Reshaping a minibinder against a spider coiled-coil-helix protein

The starting design was a helical minibinder of 94 residues, modelled against coiled-coil-helix-coiled-coil-helix domain-containing protein 7 from Araneoidea, or possibly one domain of it.

Target sequence: MADFHQISNAERYEEAKKQFKERSERINPCVKERDLSLKCLDEFYYARRKCQPFFDNYNNCRKFWNFVTKERRKEGIKPYIPPPEEREQLKTEYLPRFKA

Starting binder sequence: MSKKEKKKKEAEKLLIEIKYDFEDLLGEDLFDEEYKDEFEPISEDELEYMIQEILERLGKVFEYHPEIDKKEVEKDIKENIEEIKKEFEKKNKK

Structure prediction before any mutation:
């Protein structure tokens, strides 16, 4: 098993953080919705009920894009995870199928 | 709200952040050979960054919420980290 040591070099740490964030945006179409849910918790610390719509929004976003990815996998359309630049077009294409 | 209750709420948020971190790491596509051409492999530095962040958040959870069942939470999180490490090592075998 590989040993995973703490990154002690601040420059390596910040570069790794940047690389991981860029990867997350490619593989998670819902990063913005995730970040909004956490931002809501910061703003409404004592009233988590007010943040339930943001959690629901993130979950619905994940459900939709997981559906799109599974459909593309079934159809053999690569890349299975929609690239960022195609997501608005694919949303229009797949949303009626998801809601049907 | 008391200082103790504020810390407990912060610990709950930290647990949500850990859950999100695992969702980013445990996506099947990061380790699946079928998706290999669609994604650059996760680098060792990226993986070390996320594991470090998860463990730092866990330490704060225990500090802020000492009444939490440490053994249960720690077991669940460490099992997930071990799964990620095993999948990363499988990907690097020849």
């Amino acid at each position: 098993m590989a040993d995973f040591h703490q990154i002690s070099n601040a420059e390596r740490y910040e570069e790794a953080k940047k690389q991981f964030k860029e990867r997350s945006e490619r593989i998670n179409p819902c990063v913005k919705e995730r970040d909004l849910s956490l931002k809501c918790l910061d703003e409404f610390y004592y009233a988590r009920r007010k943040c339930q719509p943001f959690f629901d929004n993130y979950n619905n976003c994940r459900k939709f894009w997981n559906f799109v990815t599974k459909e593309r996998r079934k159809e053999g359309i690569k890349p299975y995870i929609p690239p960022p630049e195609e997501r608005e077009q694919l949303k229009t294409e797949y949303l009626p199928r998801f809601k049907a | 709200m008391s200082k103790k209750e504020k810390k407990k709420k912060e610990a709950e948020k930290l647990l949500i952040e850990i859950k999100y971190d695992f969702e980013d790491l445990l996506g099947e596509d990061l380790f699946d050979e079928e998706y290999k051409d669609e994604f650059e492999p996760i680098s060792e530095d990226e993986l070390e960054y996320m594991i470090q962040e998860i463990l730092e958040r866990l330490g704060k959870v225990f500090e802020y919420h000492p009444e939490i069942d440490k053994k249960e939470v720690e077991k669940d999180i460490k099992e997930n980290i071990e799964e990620i490490k095993k999948e990363f090592e499988k990907k690097n075998k020849k």

The binder's first helix lay along target R34, L38, L41, D42 and Y58. Its short second helix and nearby loops reached target R73, Y80 and I81, while its third helix covered target Y13, F20 and R23. All structures here were predicted, and every outcome was computed from them rather than measured. Mutations always refer to the binder, and each mutant was built on and compared with the baseline, the best design up to that point.

The first mutant, E10->I with E23->W, came out about level with the baseline. Binder E23 had hydrogen-bonded to target Y58, whereas tryptophan found no lasting partner, and neither did the new isoleucine. The pose shifted without a net benefit, and the starting design stayed.

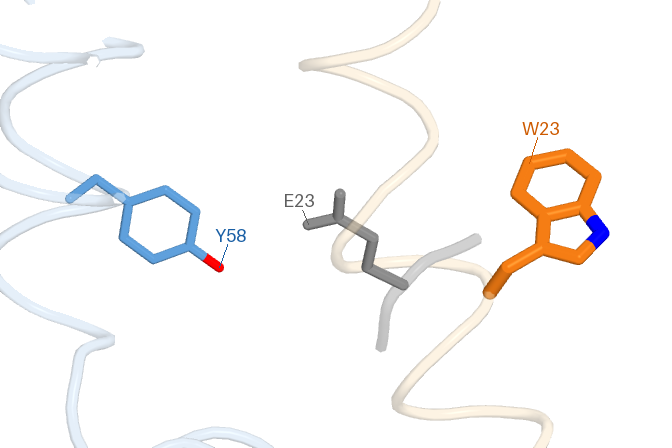
E23->W beside target Y58, with the old side chain gray, the new one orange and target residues blue. Here and below, any dashes link polar atoms that lie close in one sampled model; the text counts only contacts that most of the models share.

Y20->F with Y35->H scored above the baseline. Phenylalanine gave up the tyrosine's hydrogen bond to target S37, kept its packing against R34, L38 and Y58, and added F55. A ring without a hydroxyl plausibly suited this largely nonpolar patch, although histidine also changed partners, resting on target R73 where tyrosine had met Y80. Both mutations were carried forward.

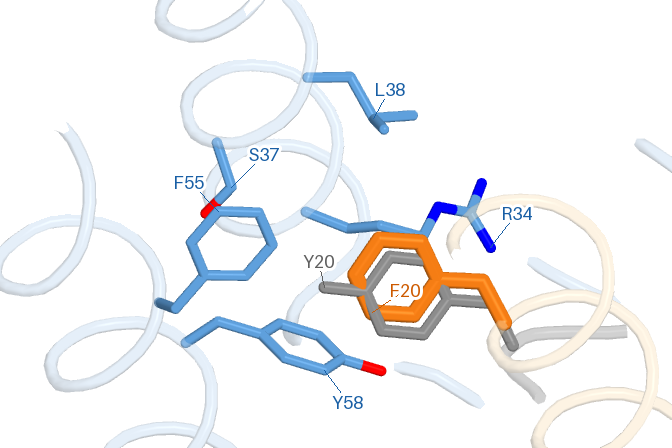
Y20->F among target R34, S37, L38, F55 and Y58.

E10->K with L30->I left the prediction essentially unchanged. Lysine removed a negative charge from near target D42 but formed no stable contact. Isoleucine only grazed target I27, where leucine had leaned on I81. Neither mutation was kept.

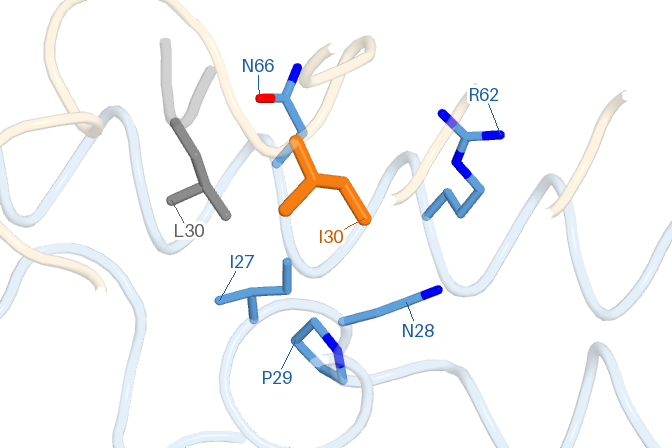
L30->I near target I27, N28, P29, R62 and N66, with the old binder overlaid on the new pose.

A mutant combining E10->M, E28->F, E38->R and M50->Q came out behind. Phenylalanine gained packing on target N28 and P29, glutamine still met target F20, and methionine had no regular partner. Arginine, however, brought a positive charge close to target R73. That repulsion was a possible cause, though the mutations were not separated.

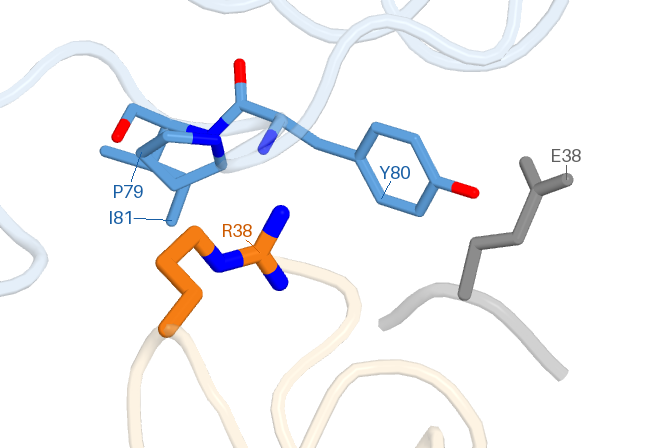
E38->R by target P79, Y80 and I81, with the old binder overlaid on the new pose.

I16->L with D29->G was predicted to bind more weakly. Leucine retained target F55 and added L38, but binder F20 lost its own contact with F55. Glycine gave up the aspartate's packing on target N66 and may have loosened the loop. New salt bridges to target R73 did not compensate.

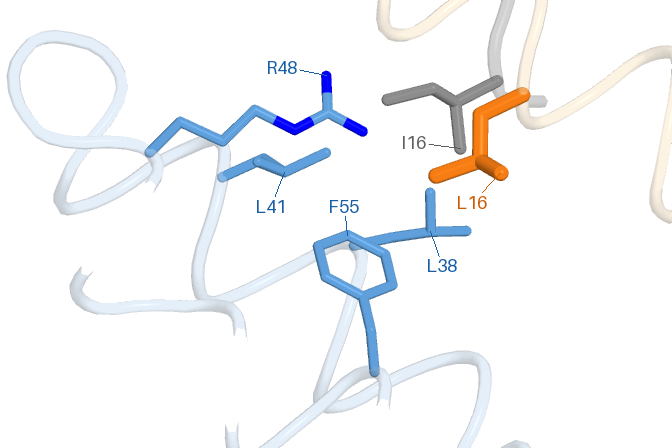
I16->L with target L38, L41, R48 and F55.

Together, K9->R, L25->A, L30->I and E48->A came out ahead in the prediction. Arginine stayed on target Y46, while the alanine at 25 relinquished target F20, which binder D21 now touched. Isoleucine moved to target R62, where binder D29 gained a salt bridge, and the alanine at 48 met target F4 and I7. L30->I had brought no gain alongside E10->K, so its companions probably mattered. All four entered the baseline.

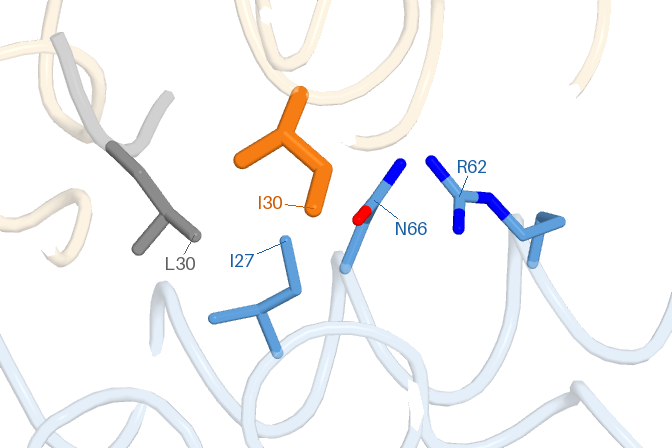
L30->I near target I27, R62 and N66, with the old binder overlaid on the new pose.

E40->Q with Y49->I scored below this new baseline. Glutamine preserved a backbone hydrogen bond to target R23 but, being neutral, lost the salt bridge to R26. Isoleucine kept target Y13, A16 and K17 and added I7, yet no longer reached target F20 as the larger ring had. Either loss could have contributed.

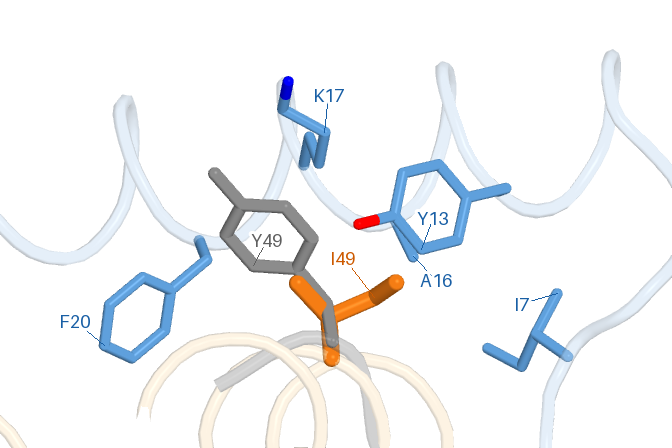
Y49->I amid target I7, Y13, A16, K17 and F20.

The prediction put E17->I with S43->W behind the baseline. Isoleucine lay against target L38 just as glutamate had, and tryptophan found no consistent contact. Elsewhere, binder D29 lost its salt bridge to target R62, but the local contacts offered little explanation.

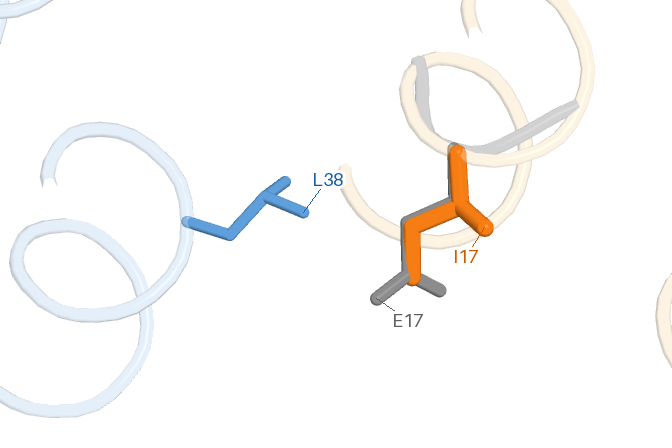
E17->I next to target L38.

M1->I with E40->P was predicted to bind more weakly. Isoleucine lost the methionine's contact with target Y45. Proline kept the backbone hydrogen bond to target R23 and touched R26, but could not pair with its charge. As with glutamine, the missing acid at binder position 40 was a plausible cost.

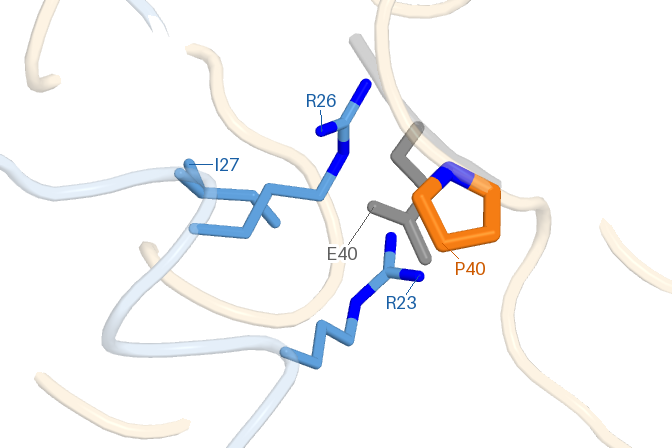
E40->P alongside target R23, R26 and I27.

K13->N, E46->Y, Y49->E and E74->V together scored far below the baseline, and no reliable binding pose emerged. Binder K13 had paired with target D42, E46 had lain across target Q19, F20 and R23, and Y49 had covered the stretch from target Y13 to F20; E74 had been peripheral. Disturbing both main contact helices at once probably removed too much support.

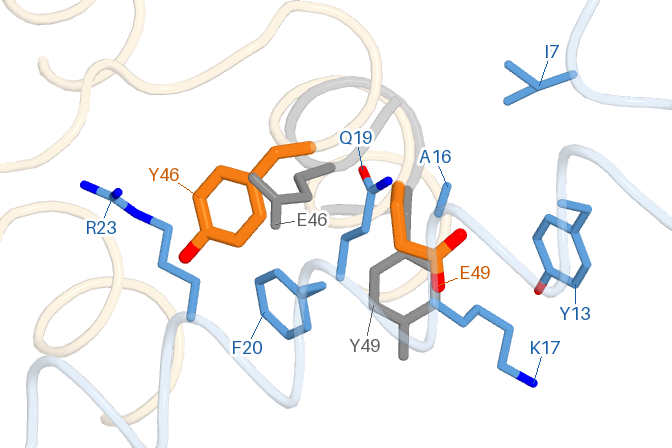
Y49->E and E46->Y with target I7, Y13, A16, K17, Q19, F20 and R23.

The combination of K6->L, E10->K, E46->M and M50->A made no clear difference. Leucine and lysine largely let go of target Y45 and Y46, respectively. Methionine reproduced the glutamate's packing on target Q19, F20 and R23, and alanine still reached F20, suggesting some latitude at binder positions 46 and 50. The baseline was retained.

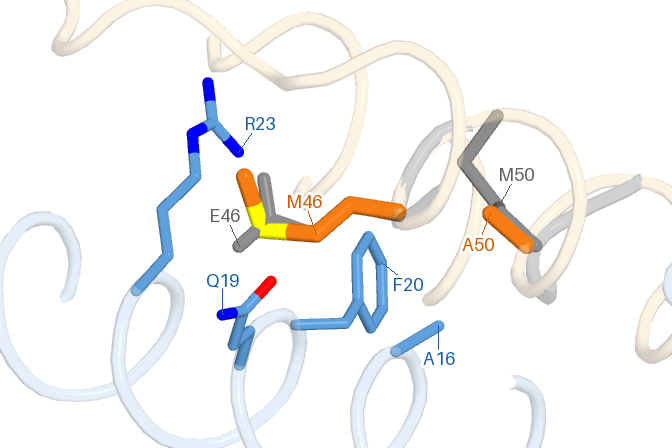
E46->M and M50->A facing target A16, Q19, F20 and R23.

F20->M with E53->Y came out behind. Methionine contacted target R34, L38, F55 and Y58, so that patch remained covered, though by a more flexible side chain. Tyrosine only brushed target Y13, losing the glutamate's hydrogen bond. The cost may have come from that bond, the missing ring at 20, or both.

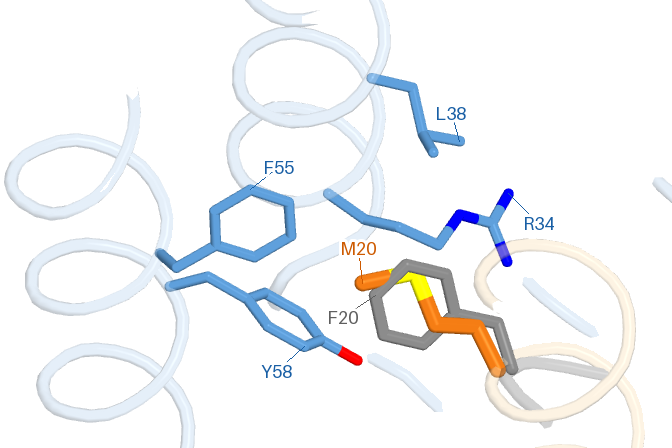
F20->M among target R34, L38, F55 and Y58.

H35->D with D45->S was predicted to bind more tightly. Histidine had by now scarcely touched target R73, whereas aspartate formed a salt bridge with it and rested against Y80. Serine traded a salt bridge to target R12 for a hydrogen bond to Q19. Nearby, binder D32 gained a hydrogen bond to target N66. An acid seemed well suited to the basic surface around R73, but the credit belonged to the pair, and both were carried forward.

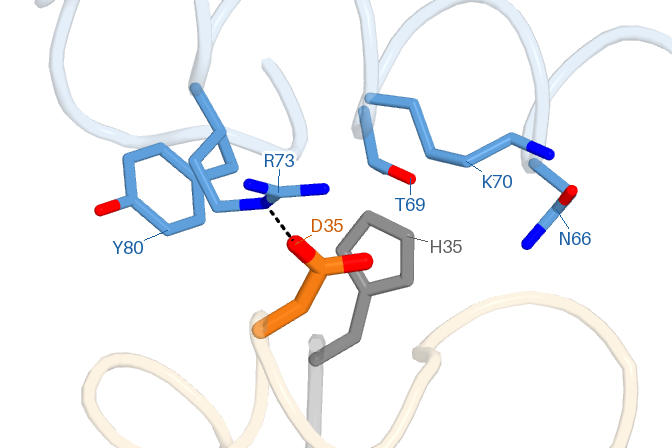
H35->D near target N66, T69, K70, R73 and Y80.

A mutant carrying R9->K, E10->K, D21->Y and I30->V scored below the baseline. Both lysines touched target Y46, and tyrosine took over the contact with target F20. Binder I30 had nestled among target N28, P29, R62 and I81, with backbone hydrogen bonds to N66 and T69. The smaller valine only skimmed N66, making the loss of this loop anchor a likely contributor.

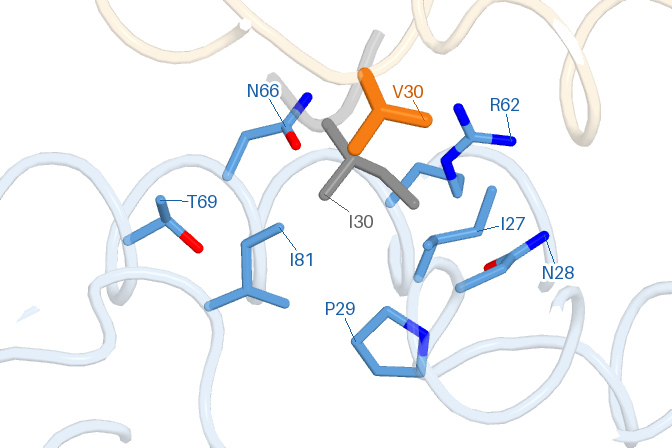
I30->V with target I27, N28, P29, R62, N66, T69 and I81.

F39->V with E46->A scored about the same as the baseline. Valine still met target I27, and alanine kept target Q19 and F20 while losing R23. Binder E34 picked up a salt bridge to target R73. Smaller side chains appeared tolerable here, but neither was adopted.

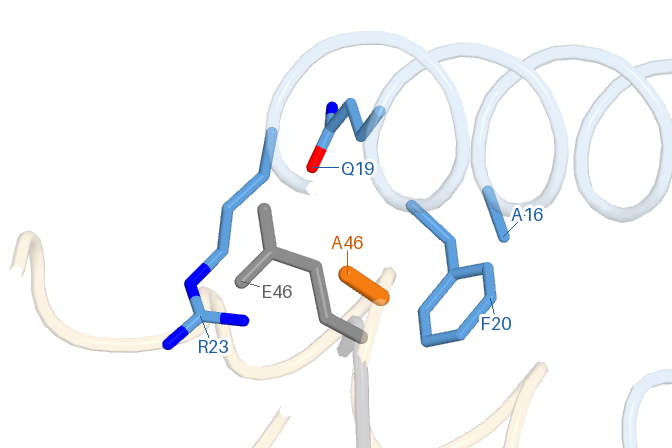
E46->A opposite target A16, Q19, F20 and R23.

E28->V with E46->Q fell behind in the prediction. Glutamine kept the glutamate's packing and added a hydrogen bond to the backbone of target Q19. Valine lost the backbone hydrogen bond to target R62, and binder I30 lost its bond to N66. Since position 46 had accepted other uncharged residues, the loop mutation was the likelier cause.

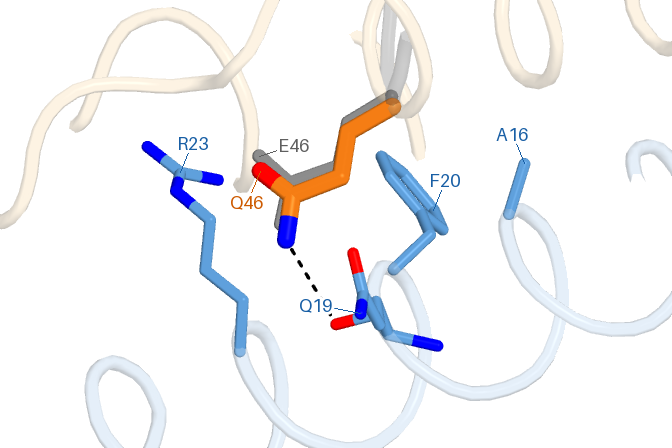
E46->Q beside target A16, Q19, F20 and R23.

Weaker binding was predicted for K13->L with E38->D. Leucine gave up the salt bridge to target D42 and the contact with L38, while binder I16 and F20 both slipped off target F55. Aspartate held on to target Y80 but, one carbon shorter than glutamate, no longer reached K78 or P79. Both charge and reach may have mattered.

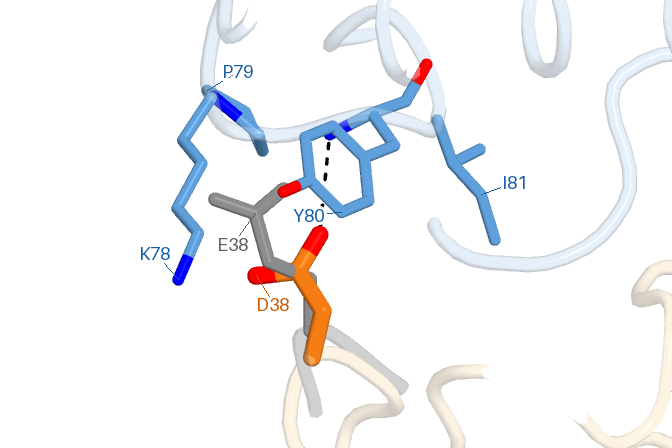
E38->D by target K78, P79, Y80 and I81.

F31->E, D35->N, E40->H and Q52->E jointly came out behind. The glutamate at 31 lost the ring's packing on target I81, while that at 52 stayed on target Y13. Asparagine and histidine forfeited the salt bridges to target R73 and R26, respectively. New charge pairs formed elsewhere but apparently did not make up for these losses.

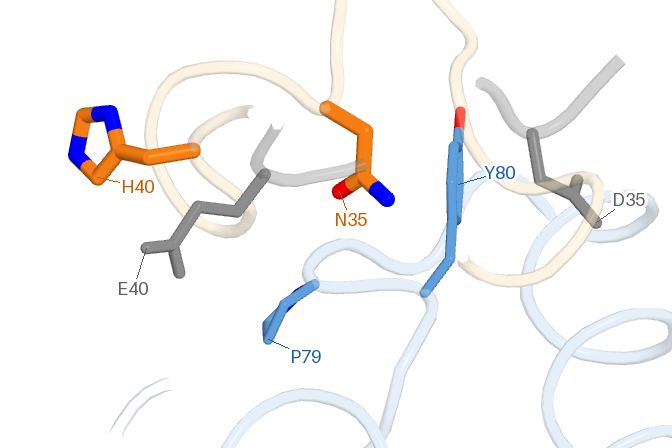
D35->N and E40->H with target P79 and Y80, the old binder overlaid on the new pose.

E28->Q with D35->R scored below the baseline. Glutamine lost the backbone hydrogen bond to target R62, and binder D29 and I30 also came away from that residue. Arginine kept neither the salt bridge to target R73 nor the contact with Y80, consistent with a positive charge being unwelcome on this basic surface.

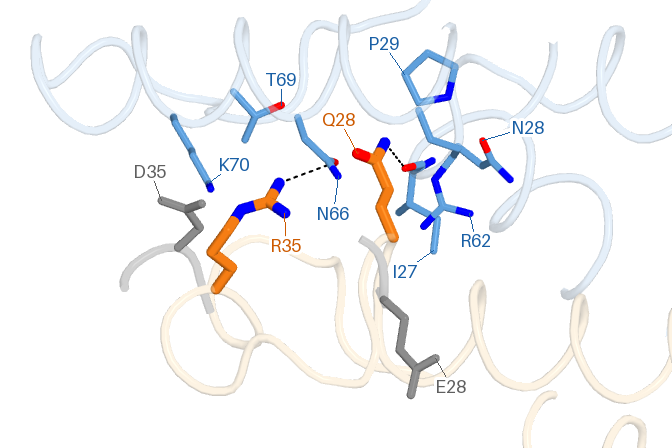
D35->R and E28->Q with target I27, N28, P29, R62, N66, T69 and K70.

The best design overall was therefore the baseline established by H35->D and D45->S. Relative to the start, it carried K9->R, Y20->F, L25->A, L30->I, Y35->D, D45->S and E48->A. It came out far ahead of the starting design in the prediction, with a confidently modelled interface.

Final binder sequence: MSKKEKKKREAEKLLIEIKFDFEDALGEDIFDEEDKDEFEPISESELAYMIQEILERLGKVFEYHPEIDKKEVEKDIKENIEEIKKEFEKKNKK

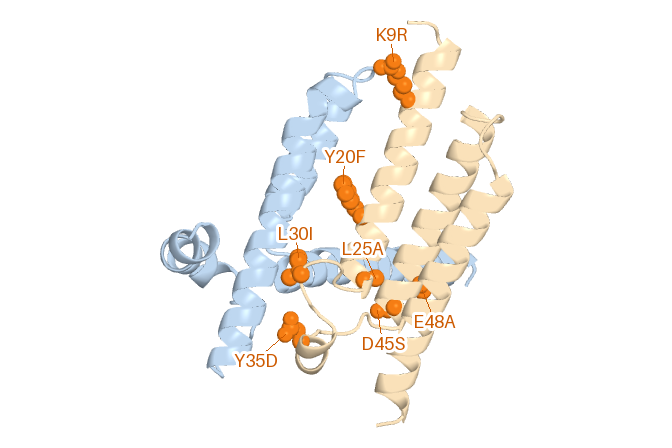
The whole final complex, with the target pale blue, the binder pale orange and side chains that differ from the start shown as orange spheres.

Because every mutant combined several changes, the preferences at single positions remained inferences. The predictions favored an aromatic anchor on each main contact helix: phenylalanine at binder position 20 against target R34, L38, F55 and Y58, and tyrosine at 49 against target Y13, A16, K17 and F20. They also favored lysine at binder 13 to pair with target D42, and glutamate at 53 to hydrogen-bond with target Y13.

Between those helices, the predictions favored hydrophobic binder I30 and F31 near target I81, surrounded by acids facing a basic surface. Binder E28 and D29 engaged target R62, D35 paired with R73, E40 paired with R26, and E38 had the length to reach K78 through Y80. Binder positions 46 and 50 tolerated alanine, and no clear preference emerged at 10. The changes to avoid, as far as these predictions showed, were shrinking the anchors at binder 30 and 49, removing the charges at 13, 28, 29, 35 and 40, and placing arginine at 35 or 38 near target R73.